Q: What is the target?

A: A TfoX-like protein from Solirubrobacter, possibly just one domain of it. The binder is an 82-residue minibinder.

Q: These are the starting sequences.

Target: MAYDERVAERVRELIAVRPDVVEKRMFGGLGWMLRGNMAVGAMSTGGLLVRVEPEEVEALIREPHVGTFGREGSKPMKGFVVVEPDGLSEAEFADWVDRGCDRALSLPAK

Binder: LNLTEEETQFYLEAFERFADSGKARFLDDAEKFSLLFLLSAMIDDVDAEFGNKEMTGRYEALYDRLFDYFSRLMNGEEDDDQ

Here is the predicted structure of the unmutated complex.
């Protein structure tokens, strides 16, 4: 129901330099949107939701800290991964946040 | 839940409209994820409390439809918001 406050604070610090970021409470997390497109999210489970190129998902989930978004038994959501932050350096975490933001900015504003 | 009463009613209405029409218009990306999380939590609660396979099956089918629909919308593959 709630989001992980530690993850959310780390995202806020990184994303503060970007103009026009919208932070929005979700059921199950806290999301950050750029130009109306979800970029990253702090999930209640402690995971970092990251928007990526749909074609990248299969390669990215081979990494030990990266998984799919979706219920067990369902197709994974295109264009998103869930990253476990506890295994990341500060630089790696920042890179994931930047990846999500850059992807969201590559999409048409809505 | 940290949702207000007004937010709760919003998601219930969106859920009903999607169940009726197959579309959940006017949801932004965060709202799309919220609805998916809400429905997933409902499936888990029903399964845990009652073990009602028919009821959970209906919610799972709705979840899959909604999930696929939102996945397509967020990746620019489909339909405009009306």
């Amino acid at each position: 129901m709630a989001y992980d406050e530690r993850v959310a604070e780390r995202v806020r610090e990184l994303i503060a330099v970007r103009p026009d970021v919208v932070e929005k409470r979700m059921f199950g997390g806290l999301g950050w949107m750029l130009r109306g497109n979800m970029a990253v999210g702090a999930m209640s489970t402690g995971g970092l939701l990251v928007r990526v190129e749909p074609e990248e998902v299969e390669a990215l989930i081979r990494e030990p800290h990266v998984g799919t978004f979706g219920r067990e038994g369902s197709k994974p959501m295109k264009g998103f991964v869930v990253v476990e932050p506890d295994g990341l350096s500060e630089a790696e975490f920042a890179d994931w946040v930047d990846r999500g933001c850059d992807r969201a900015l590559s999409l048409p504003a809505k | 839940l940290n949702l207000t009463e007004e937010e709760t009613q919003f998601y219930l209405e969106a859920f009903e409209r999607f169940a009726d029409s197959g579309k959940a218009r006017f949801l932004d990306d965060a709202e799309k994820f919220s609805l998916l999380f809400l429905l997933s939590a409902m499936i888990d609660d029903v399964d845990a409390e009652f073990g009602n396979k028919e009821m959970t099956g209906r919610y799972e089918a709705l979840y899959d439809r909604l999930f696929d629909y939102f996945s397509r919308l967020m990746n620019g593959e489909e339909d405009d918001d009306q």

Where do they meet?

A: The binder's second and third helices cover a hydrophobic patch that includes target M26, F27, M38, F69, M77 and F80, flanked by basic residues such as K24, R51, R71 and K110. All structures and binding outcomes here are computed predictions, with nothing measured in a lab.

Q: The first replacement is L to K at position 1, a loop residue touching target M1 and F27. What is the consequence for binding?

A: Predicted binding is essentially unaltered. The lysine makes no steady contact, suggesting that the leucine's packing matters little.

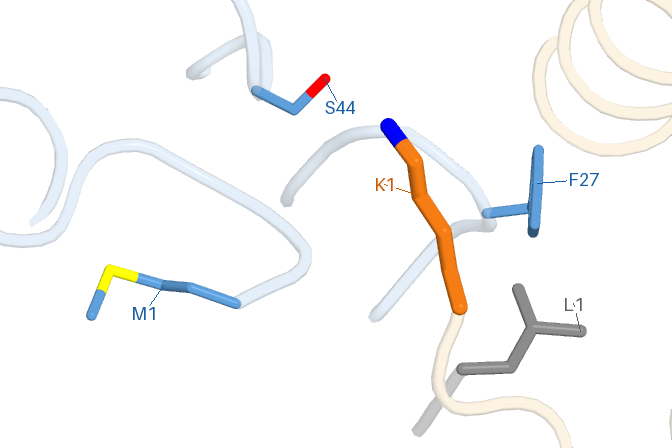
L to K at position 1 near target M1, F27 and S44, with the old side chain gray, the new one orange and target residues blue. Each close-up shows one of several predicted models, with close polar atoms joined by dashes; a bond that most other predictions lack is treated as absent in the text.

Q: Next is N to E at position 2, whose backbone hydrogen-bonds to target R25. Where does this variant stand?

A: Level with the running best, by prediction. The bond survives, presumably because it does not depend on the side chain.

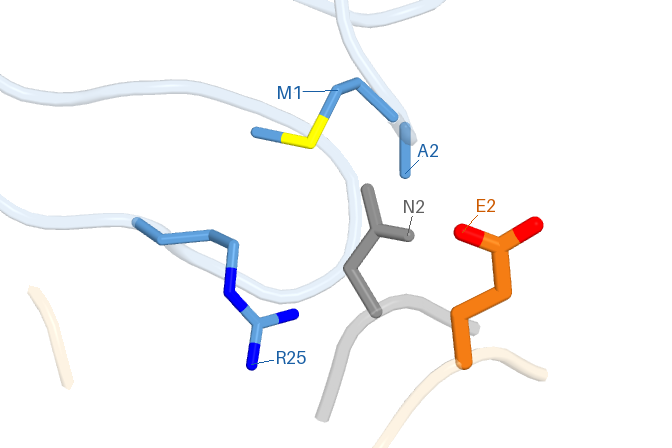
N to E at position 2, beside target M1, A2 and R25.

Q: Binder E77, in a loop, forms a salt bridge with target K78. Could E to N at position 77 boost binding?

A: No, it is expected to stay level. Asparagine loses the bridge, which therefore seems dispensable.

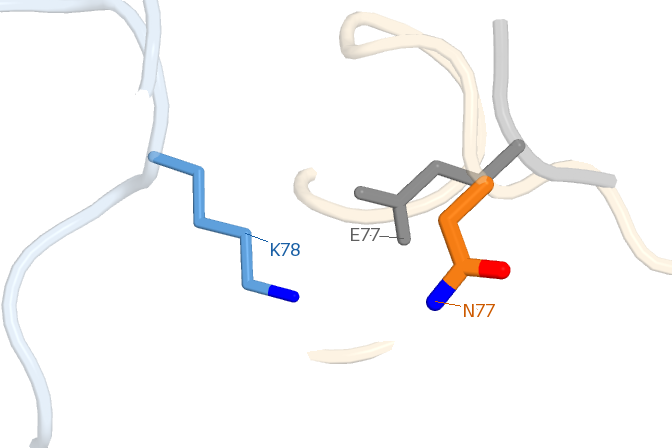
E to N at position 77, with target K78.

Q: Binder D29, in helix 2, pairs with target R51 and K110 and hydrogen-bonds to the M38 backbone. Does D to R at position 29 improve the binder?

A: It appears not; predicted binding worsens. Arginine touches target M33 and K110 but loses the hydrogen bond and both salt bridges. Placing a positive charge beside R51 and K110 probably turns attraction into repulsion.

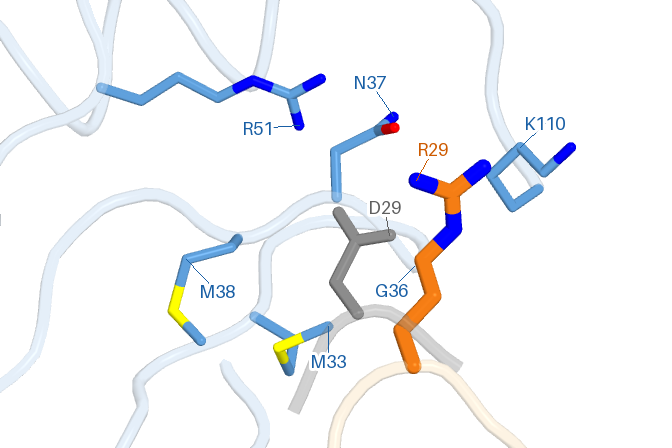
D to R at position 29, among target residues including M38, R51 and K110.

Q: Binder E60, in helix 3, only grazes target R71. Is E to Q at position 60 predicted to bind better?

A: No, comparably. Glutamine hydrogen-bonds to target R71 and S74, but such bonds may gain little over bonds to water.

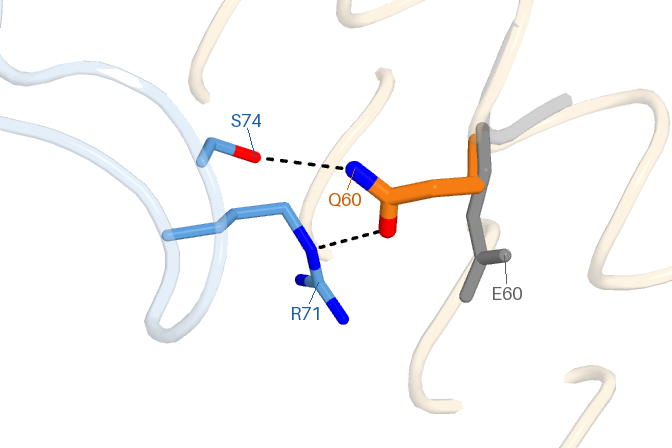
E to Q at position 60, with target R71 and S74.

Q: One variant combines L to Y at position 1, F to Y at position 33 and F to L at position 37. Binder L1 touches target M1 and F27. In helix 2, F33 sits against target M38, L49, F69, M77 and F80, and F37 against F27, G28, M43 and F69. If built, would it beat the running best?

A: Probably not; it is predicted to fall short. Y1 loses target M1, Y33 loses L49 and L37 loses M43. A hydroxyl may suit the greasy pocket around position 33 poorly, but no replacement can be blamed individually.

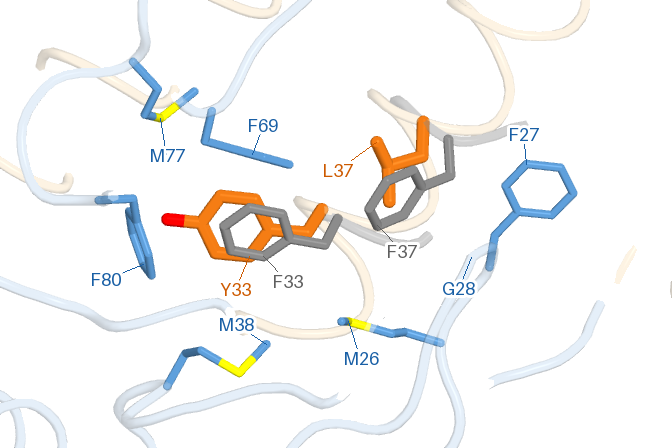
F to Y at position 33 and F to L at position 37, with target residues including F27, M38, F69 and F80.

Q: Binder S34, in helix 2, rests against target M26 and F27 and hydrogen-bonds to the F27 backbone. What does S to R at position 34 do?

A: It reduces predicted binding. Arginine lies against target R25 and M26, the backbone bond disappears, and binder E7 loses its bridge to R25. A long side chain probably cannot make serine's close approach.

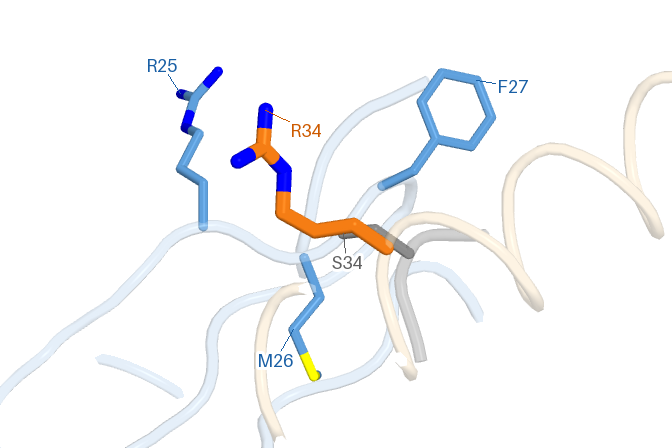
S to R at position 34, with target R25, M26 and F27.

Q: Returning to the salt bridge with target K78, where does E to D at position 77 stand?

A: The prediction puts it level with the running best. The shorter acid holds no steady contact, again suggesting that this bridge is optional.

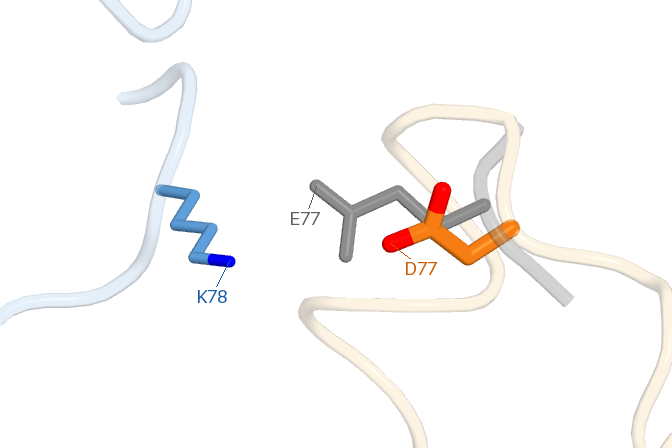
E to D at position 77, with target K78.

Q: Binder A30, in helix 2, touches target K24, M26 and M33. Could A to V at position 30 strengthen binding?

A: Yes, it is predicted to. Valine keeps those neighbours and also reaches target G31 and M38, likely filling hydrophobic space that alanine leaves empty. The V30 variant becomes the running best.

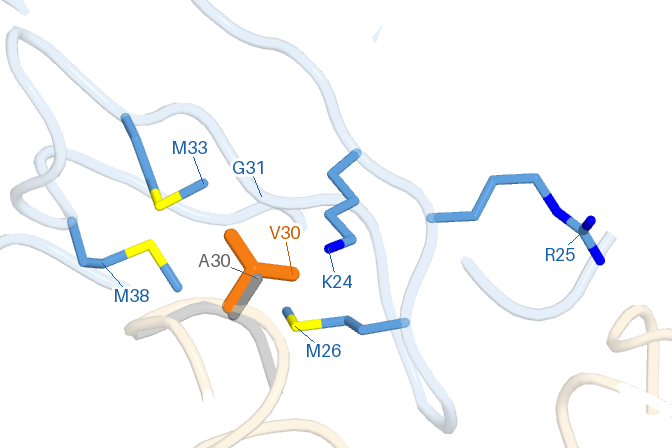
A to V at position 30, among target K24, R25, M26, G31, M33 and M38.

Q: Binder F37 now contacts target M26, F27, G28, M43 and F69. Is F to Y at position 37 an improvement?

A: Apparently not; predicted binding hardly changes. Tyrosine keeps only F27 and G28, while binder T8 and Y11 pick up target F27, perhaps compensating.

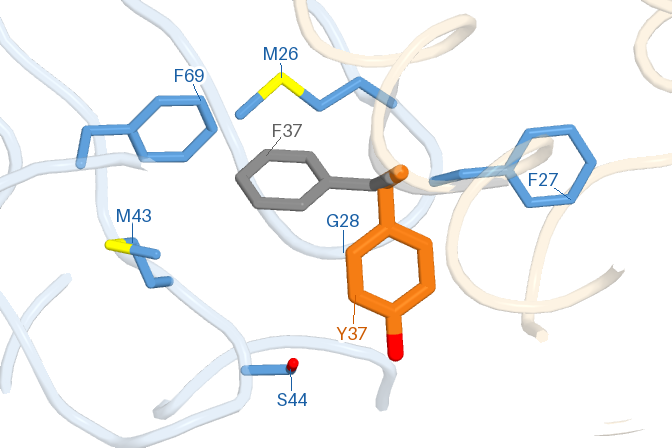
F to Y at position 37, with target residues including F27, G28, M43 and F69.

Q: Binder D64, in helix 3, now just brushes target S74. Does D to L at position 64 give a better predicted binder?

A: No, a comparable one. Leucine settles against S74, but a small polar partner probably offers little hydrophobic reward.

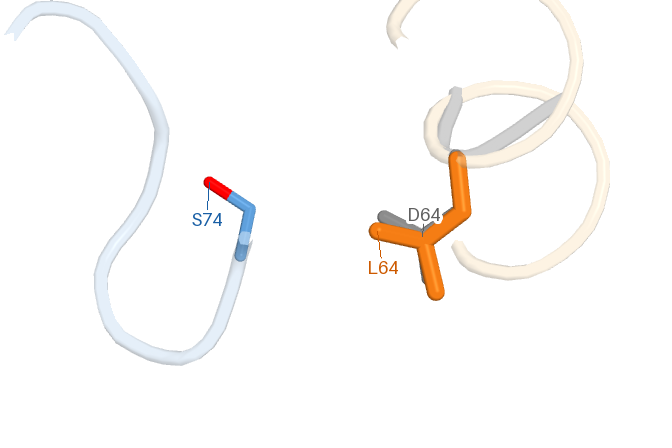
D to L at position 64, with target S74.

Q: Would D to S at position 64, in place of that same lightly touching aspartate, beat the running best?

A: Probably not; they are modelled as even. Serine has no steady contact, so this position seems tolerant, and D64 stays.

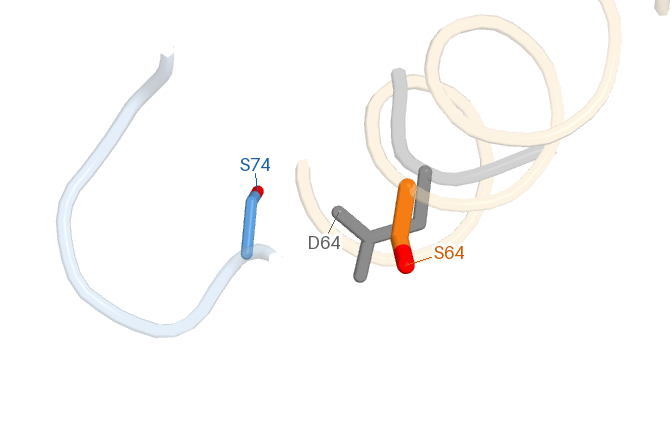
D to S at position 64, with target S74.

Q: What follows from F to M at position 37, replacing the ring that lies across target M26, F27, G28, M43 and F69?

A: Enhanced binding is predicted. Methionine keeps all those neighbours except M43, and binder E60 gains a salt bridge with target R71. A flexible chain may fit better than a ring, though the contacts alone do not settle why. M37 joins V30 in the running best.

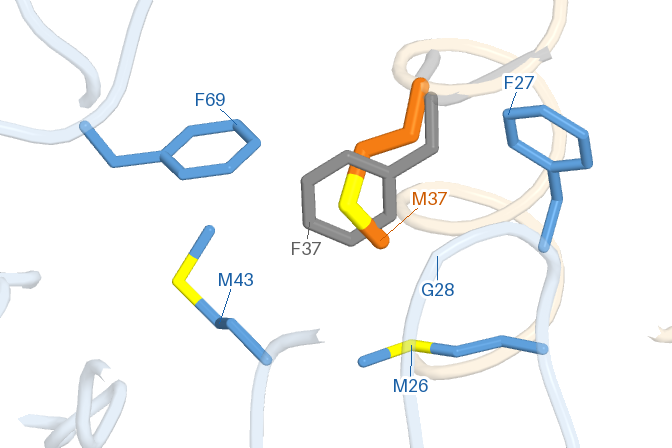
F to M at position 37, with target M26, F27, G28, M43 and F69.

Q: Consider L to Y at position 1, L to W at position 3 and F to V at position 33. Both leucines touch target F27, and F33 occupies the pocket of M38, L49, F69, M77 and F80. Where does this variant stand?

A: Far behind the running best, by prediction. Y1 and W3 still touch F27, and W3 adds target M26. V33 also gains M26 but loses L49, M77 and F80. An underfilled pocket is a plausible cause, although that replacement is not tested alone.

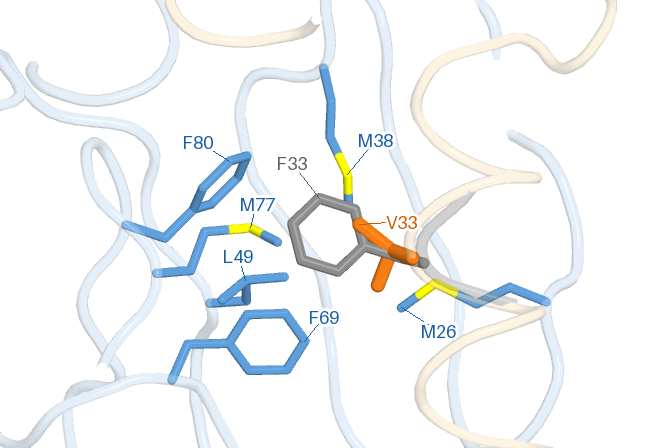
F to V at position 33, with target M26, M38, L49, F69, M77 and F80.

Q: Binder S34 still touches target M26 and bonds to the F27 backbone. Could S to Y at position 34 boost binding?

A: No, it is expected to reduce it. Tyrosine lies against target R25, M26 and F27 but loses the hydrogen bond. As with arginine, extra bulk seems a poor exchange for that bond.

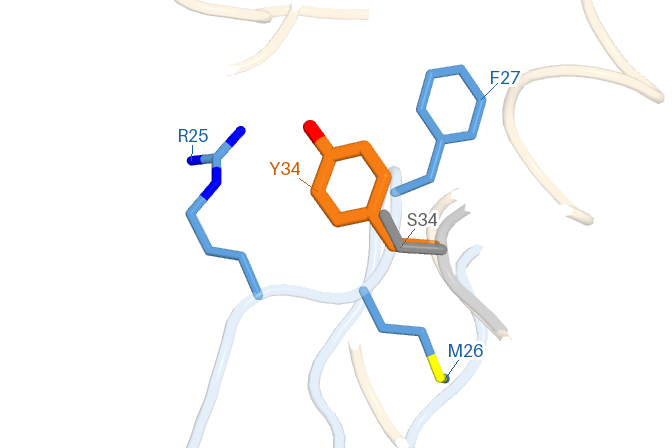
S to Y at position 34, with target R25, M26 and F27.

Q: In helix 3, take F to Y at position 67, Y to W at position 69 and N to A at position 75. Binder F67 touches target F69, G70, P76 and M77, while binder Y69 has no steady contact. N75 touches target P54 and K78 and bonds to the K78 backbone. Is the binder improved?

A: It appears so, with a large predicted gain. Y67 hydrogen-bonds to the backbone of target F69, K75 and M77 while still packing against that loop. W69 makes no steady contact, and A75 only rests on K78. The new hydroxyl plausibly anchors the loop, but the credit belongs to the set, which is carried forward.

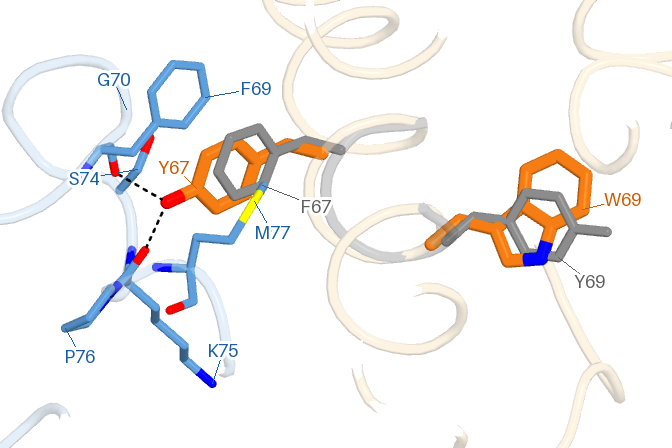
F to Y at position 67 and Y to W at position 69, with target F69, G70, S74, K75, P76 and M77.

Q: Which design is best overall?

A: The one carrying V30, M37, Y67, W69 and A75. It is predicted to bind far better than the start, with a confidently modelled interface.

Final binder: LNLTEEETQFYLEAFERFADSGKARFLDDVEKFSLLMLLSAMIDDVDAEFGNKEMTGRYEALYDRLYDWFSRLMAGEEDDDQ

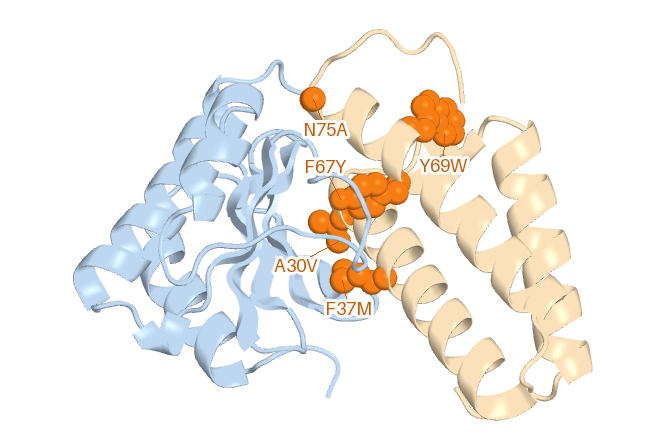
The final complex, with the target pale blue, the binder pale orange and side chains that differ from the start as orange spheres.

Q: What does this target want from a binder?

A: The predictions favor a closely fitted hydrophobic face on helix 2: valine at 30, phenylalanine at 33 and methionine at 37. They favor an acid at 29, facing target R51 and K110, and a small serine at 34 to bond with the F27 backbone. On helix 3, they favor tyrosine at 67 against the target's loop, judged only alongside W69 and A75. Binder S40 and D44 hold target R71 in the model but are never varied.

The things to avoid are positive charge at 29, bulk at 34 and, less certainly, a smaller or more polar residue at 33. The single replacements at positions 1, 2, 60, 64 and 77 make little predicted difference.